# Mutating a minibinder against a bifunctional nuclease family protein

The starting design is an 84-residue helical minibinder that lays its first helix across a bacterial protein of the bifunctional nuclease family. Structures and binding changes here are all computed, not measured.

Target: MVIEFKPRKVALDPVTQSPIVLLVDLQDKKMIPIWLGHAEANAIFVAMEHIQAPRPMTHDLMKNTLGELGAKLLRIEINDLRDRTYYATMYLKHRKTVIGIDSRPSDAIALALRCAAPIYVTEDVLAKTTVVDLTQEIEEGDRLLEILKSLEPDDFGKYKM

Starting binder: QSQKEYEKTILKYHLALLEFGKKLGYSPREEALDALQEMKDQMPEEMLKSPEFKEFKRLANEAESEDDYDKLIEAIKKFIKIFQ

Co-folded model of the target and the binder:
Amino acid sequence: MVIEFKPRKVALDPVTQSPIVLLVDLQDKKMIPIWLGHAEANAIFVAMEHIQAPRPMTHDLMKNTLGELGAKLLRIEINDLRDRTYYATMYLKHRKTVIGIDSRPSDAIALALRCAAPIYVTEDVLAKTTVVDLTQEIEEGDRLLEILKSLEPDDFGKYKM
Amino acid sequence: QSQKEYEKTILKYHLALLEFGKKLGYSPREEALDALQEMKDQMPEEMLKSPEFKEFKRLANEAESEDDYDKLIEAIKKFIKIFQ
Repeated sequence: MVIEFKPRKVALDPVTQSPIVLLVDLQDKKMIPIWLGHAEANAIFVAMEHIQAPRPMTHDLMKNTLGELGAKLLRIEINDLRDRTYYATMYLKHRKTVIGIDSRPSDAIALALRCAAPIYVTEDVLAKTTVVDLTQEIEEGDRLLEILKSLEPDDFGKYKM
Repeated sequence: QSQKEYEKTILKYHLALLEFGKKLGYSPREEALDALQEMKDQMPEEMLKSPEFKEFKRLANEAESEDDYDKLIEAIKKFIKIFQ
């Protein structure tokens, strides 16, 4: 079973100084952090803010290449967590065939944003990772900062995968 | 004018990346040098002779710490204004 998420914000992990994309489910009840590299954070930021790059970036080129070949990105799934490494699958439709392609979650998210494709997380992954409950009342004006402060120190680490 | 729009897009794109890098606390040097290189590659010689470009170039080559973001952002904003 999968739950749909959307990127809400890119923030900085205060411990590792690595960028994080914060994914929130459609009901604003659950949030998960996904650690990024610097370049992938830029690619996600640019897509989230609808910023026009002067030249195609890598993920723009990937989108254009899929389009020219007659393929469509149907969805991505963050569907495995092994040894602190997240795995994603991109599902492409080409003609009548659906193809699953292994991907880093960062690349899958960057491409999904450009293609307006849904982002899913499996319940198996949600059971293995830190999930922040957004239904709690918070008095502070910056709810996302309070959420990042609620993460345990051992939840911060290299995203690289 | 499509060339002027393209030049403006280059500046706005790199402004957005500088502001993003500032918010996240990155060192500005890589972002500033990437912006500088794209301006050199894509802009006409008359723009590369402008005081606005020369100021950004000086600041980009001197950028070392987070404190340099504000100078770079202000300089690129001034550069964008010559297209208004």

Along helix 1, binder Y6, T9, I10, Y13 and A16 meet the target loop around I51 and P54. Binder L17, F20 and L24 cover the target helix bearing N42 and F45 and the strand bearing V10 and A11. Binder Y26 rests on target P19 and H38, while binder E31 hydrogen-bonds to target H38 and N42.

Each trial mutates the parent, the best design so far. Mutated positions always belong to the binder.

## Trial 1: G21H

G to H at position 21 replaces a helix 1 glycine that has no steady target contact. Scoring suggests better binding. H21 hydrogen-bonds to target N42, which probably explains the gain, and histidine may also suit a helix better than glycine. The mutation is kept.

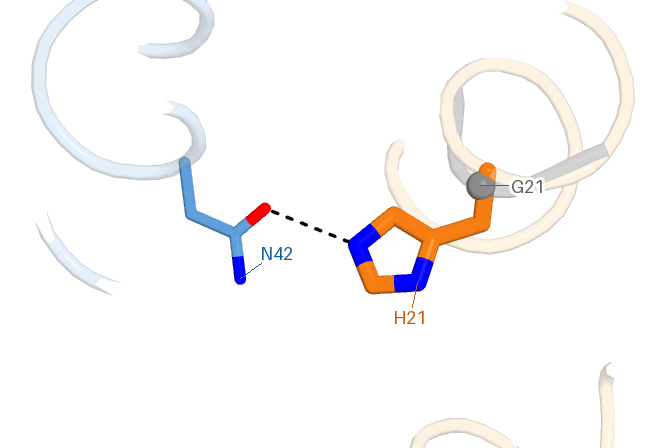
G21H beside target N42, with the old side chain gray, the new one orange and target residues blue. These views use one predicted model apiece and draw its polar contacts as dashes; the text counts only contacts that most of the models share.

## Trial 2: Y6H, T9Q, Y26F, F79M

This trial combines Y to H at position 6, T to Q at 9, Y to F at 26 and F to M at 79. Y6 packs against target P54 and R55, T9 against Q52 and P54, and Y26 against L12 and H38, hydrogen-bonding to the latter. F79 lies off the interface.

The variant is predicted to engage the target less strongly than the parent, which stays. H6 retains only P54, Q9 merely grazes Q52, and F26 contacts P19 and H38 without the hydrogen bond. Binder A16 also loses target I51. Thinner loop packing may contribute, but no mutation is isolated.

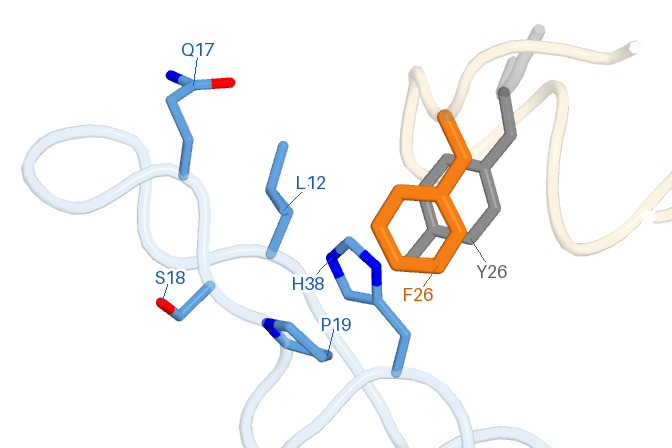
Y26F with target L12, Q17, S18, P19 and H38.

## Trial 3: I10V, F20H

I to V at position 10 shortens a contact with target P54, while F to H at 20 changes the ring lying on target V10, A41 and F45. The pair greatly weakens predicted binding and is dropped. The complex cannot be placed reliably, but polar histidine plausibly suits that nonpolar patch poorly.

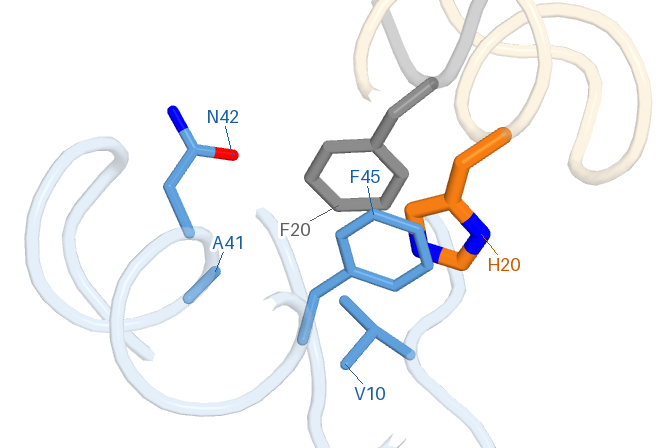
F20H with target V10, A41, N42 and F45.

## Trial 4: L17F, F20N, L24A, Q42M

The mutations are L to F at position 17, F to N at 20, L to A at 24 and Q to M at 42. L17 touches target N42 and F45, F20 covers V10, A41 and F45, and L24 meets A11. Binder Q42 brushes target R55.

The variant shows far poorer predicted binding and is discarded. With no dependable pose, stripping nonpolar bulk from positions 20 and 24 is only a likely cause.

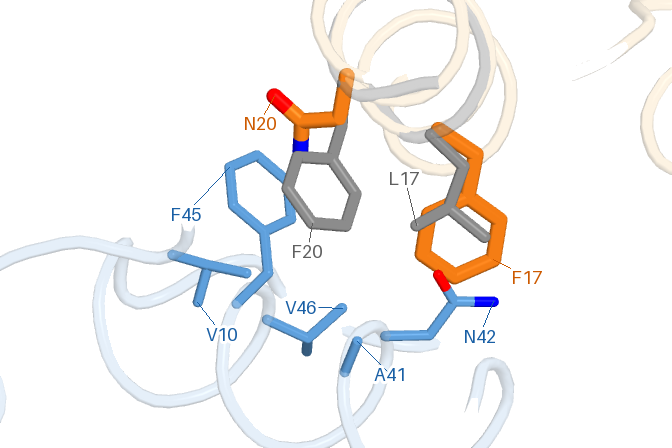
L17F and F20N, laid onto the parent's pose, with target V10, A41, N42, F45 and V46.

## Trial 5: A16M, H21Q

A to M at position 16 enlarges a residue against target I51, and H to Q at 21 replaces the hydrogen-bond partner of target N42. The expected effect on affinity is strongly detrimental, so the parent stands. The pose is uncertain: methionine may crowd I51, or glutamine may fail to reproduce histidine's bond.

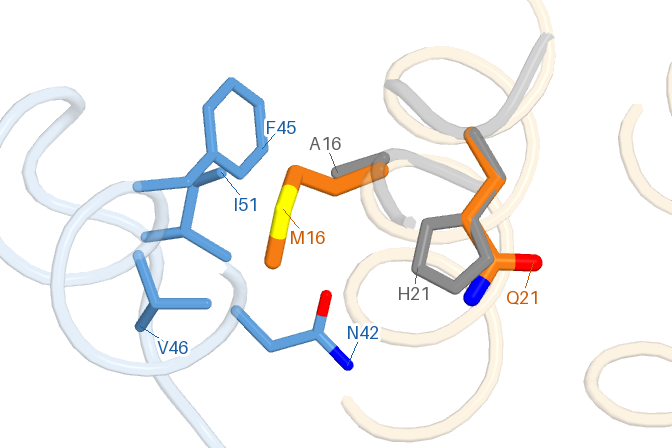
A16M and H21Q, laid onto the parent's pose, with target N42, F45, V46 and I51.

## Trial 6: T9I, Q42E

T to I at position 9 changes a residue on target Q52 and P54, and Q to E at 42 changes one skimming target R55. Computationally, this binder compares favorably with the parent, and both mutations are kept.

I9 holds the same partners, E42 has no steady contact, and binder Y13 loses target V46. Isoleucine may pack better than threonine on the proline ring, though the mutations are not separated.

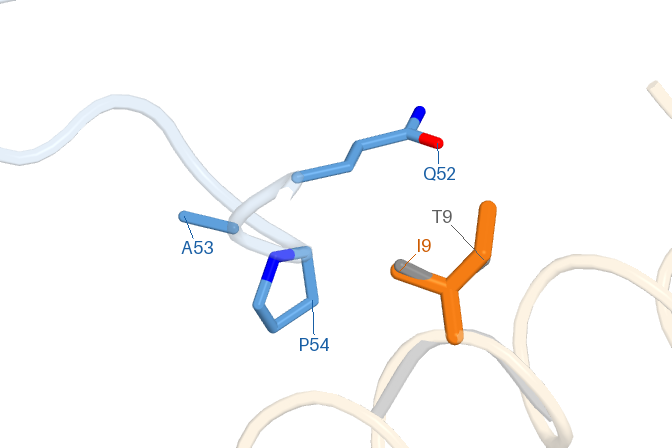
T9I with target Q52, A53 and P54.

## Trial 7: L24W, E30S

L to W at position 24 enlarges a residue on target A11 and L12, while E to S at 30 lies off the interface. Scoring suggests much poorer binding, and neither is kept. W24 contacts target L12, P19 and H38 but loses A11, and binder F20 loses target A41. The bulky ring may disturb its neighbor's fit.

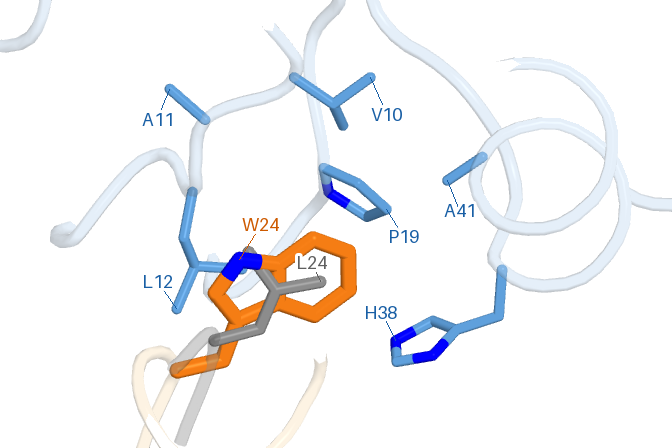
L24W with target V10, A11, L12, P19, H38 and A41.

## Trial 8: D34E

D to E at position 34 lengthens a helix 2 residue with no steady target contact. The variant is predicted to engage about as strongly as the parent, which stays. E34 keeps the charge and likewise finds no partner.

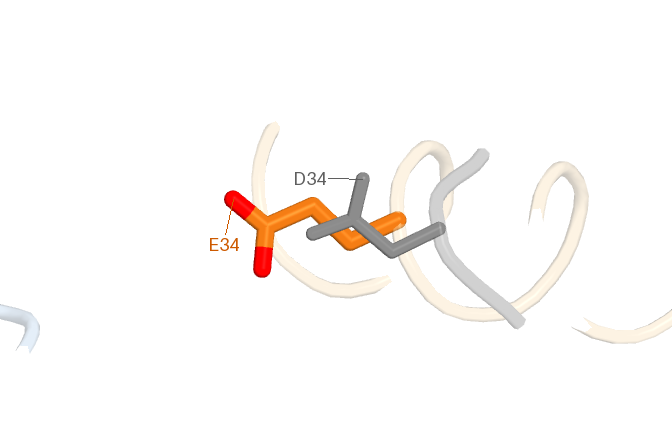
D34E, with no target residue close enough to draw.

## Trial 9: F20L, Y26P

F to L at position 20 and Y to P at 26 replace rings resting on target V10, A41 and F45, and on H38, respectively. Together they sharply weaken predicted binding and are dropped. No trustworthy pose emerges. Leucine may underfill the patch, or proline may distort the binder's loop.

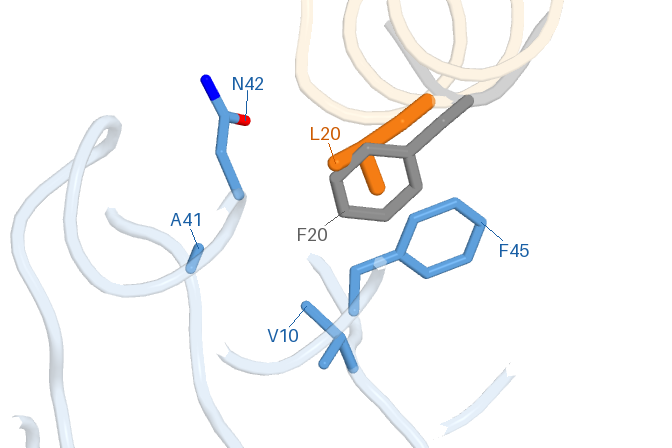
F20L with target V10, A41, N42 and F45.

## Trial 10: E64N

E to N at position 64 neutralizes a loop residue off the interface. The variant shows essentially unchanged predicted binding and is not kept. N64 also makes no steady contact, which probably explains the indifference.

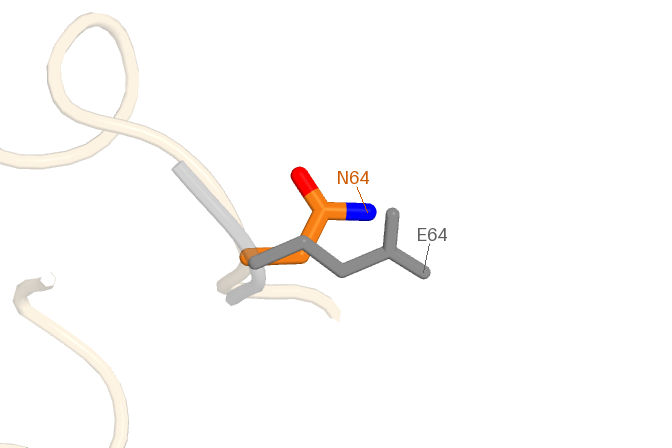
E64N, with no target residue close enough to draw.

## Trial 11: I9F, L17M, F20G, E38Y

Here the mutations are I to F at position 9, L to M at 17, F to G at 20 and E to Y at 38. I9 touches target Q52 and P54, L17 touches N42, and F20 covers V10, A41 and F45. Binder E38 grazes target P54 and R55.

The expected effect on affinity is severely detrimental, so the parent remains. The pose is unreliable and blame uncertain, but glycine removes the ring entirely and could loosen the helix.

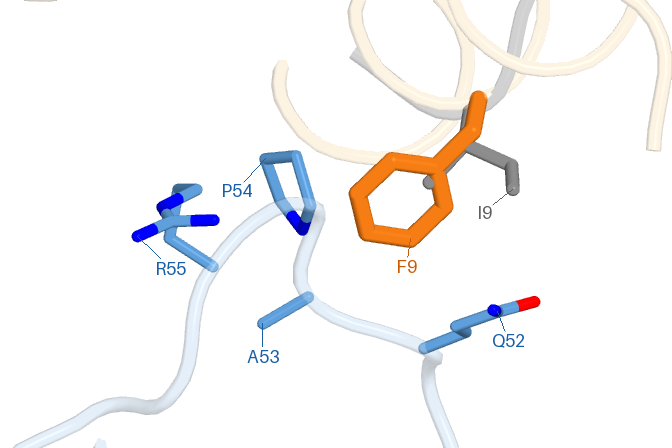
I9F, laid onto the parent's pose, with target Q52, A53, P54 and R55.

## Trial 12: G25K, Y26F, E31S, K40E

This trial joins G to K at position 25, Y to F at 26, E to S at 31 and K to E at 40. In this parent, only Y26 among them steadily contacts the target, at H38.

Computationally, the variant binds favorably compared with the parent, and all four are kept. K25 packs against target L12, presumably through its hydrocarbon stem, and F26 spans P19 and H38. Binder Y13 gains target I51, while S31 and E40 make no steady contact. Broader packing may help, though Y26F also appears in the weaker trial 2 and earns no individual credit.

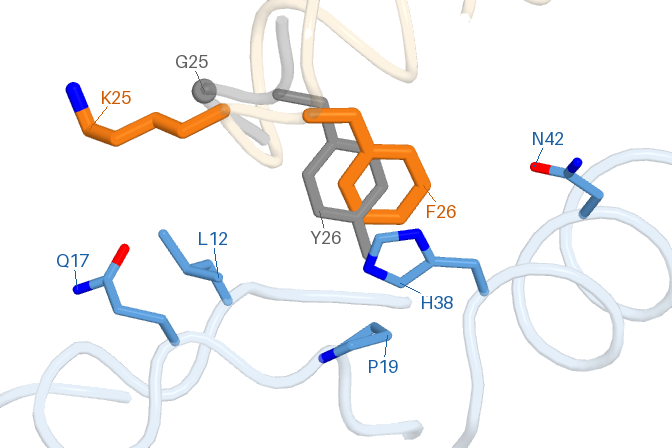
Y26F and G25K with target L12, Q17, P19, H38 and N42.

## Trial 13: E7Y, L24M

E to Y at position 7 changes a noncontacting residue, and L to M at 24 changes one on target V10, A11 and L12. Scoring suggests roughly unchanged binding, so the parent stays. Y7 finds no partner, and M24 adds target P19 without evident benefit.

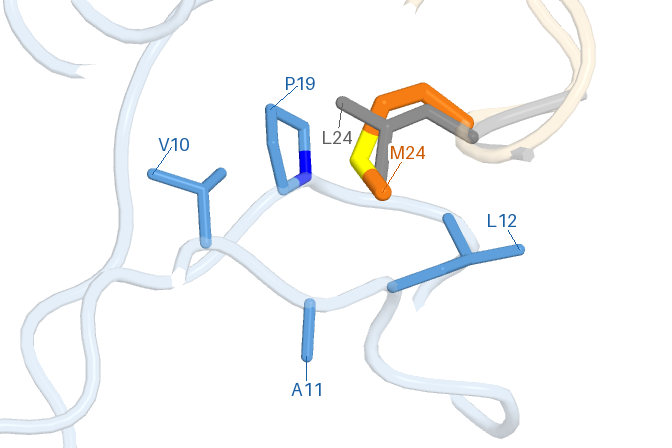
L24M with target V10, A11, L12 and P19.

## Trial 14: Q1M, L24M, D34E, K54L

L to M at position 24 returns, with Q to M at 1, D to E at 34 and K to L at 54. Only L24 steadily touches the target, at V10, A11 and L12. The variant is predicted to engage more strongly and becomes the parent.

M24 again adds target P19, M1 brushes target Q52, and binder E34 and L54 make no steady contact. Since earlier variants carrying L24M or D34E look neutral, the contacts do not clearly explain this gain.

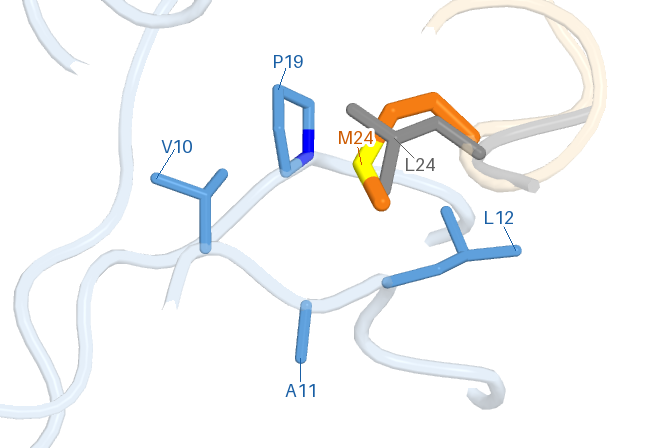
L24M with target V10, A11, L12 and P19.

## Trial 15: Y6H, P44S

Y to H at position 6 changes a ring on target P54, and P to S at 44 changes a noncontacting loop residue. The pair leaves predicted binding about unchanged and is not kept. H6 still packs against P54, and S44 remains off the interface.

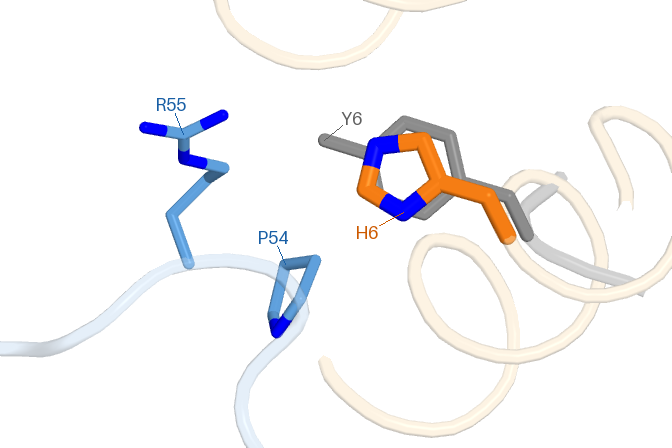
Y6H with target P54 and R55.

## Trial 16: Y6H

Y to H at position 6, against target P54, now comes alone. The variant shows about the same predicted binding, and the parent stays. H6 retains P54, although binder A16 loses target I51. Either flat ring seems able to cover the proline.

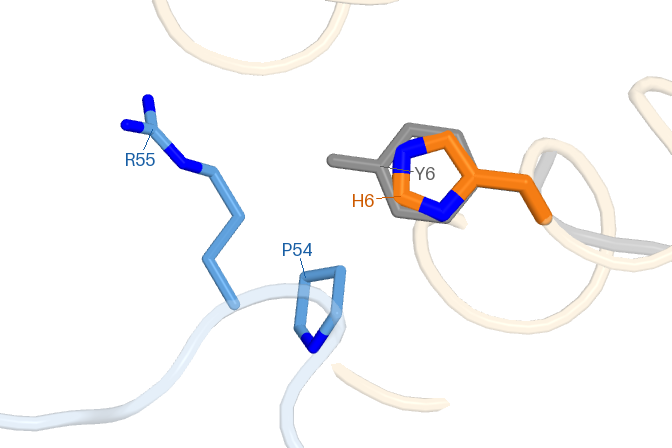
Y6H with target P54 and R55.

## The final design

The best design comes from trial 14 and carries Q1M, T9I, G21H, L24M, G25K, Y26F, E31S, D34E, K40E, Q42E and K54L. Its interface is confidently modelled, and its predicted binding is far better than the starting design's.

Final binder: MSQKEYEKIILKYHLALLEFHKKMKFSPRESALEALQEMEDEMPEEMLKSPEFLEFKRLANEAESEDDYDKLIEAIKKFIKIFQ

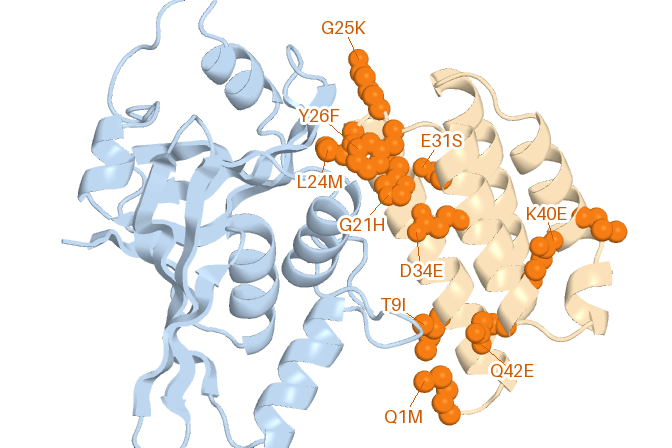
The final complex, with the target pale blue, the binder pale orange and side chains differing from the start as orange spheres.

## What this target wants

The predictions favor a largely nonpolar helix face with a hydrogen bond from binder H21 to target N42, the only gain traced to a single mutation. Binder F20 appears central, covering target V10, A41 and F45 with L17 alongside. Every variant replacing it fares far worse, though each carries other mutations.

At the target's I51 to P54 loop, the favored arrangement is a ring at binder position 6, isoleucines at 9 and 10, tyrosine at 13 and a small alanine at 16. At the other end, leucine or methionine suits position 24, with binder K25 on target L12 and binder F26 on target P19 and H38.

The predictions argue against losing F20 or H21 and, from combined mutations only, against tryptophan at 24, methionine at 16 or proline at 26. Lone substitutions away from the interface, at binder positions 34 and 64, make little predicted difference.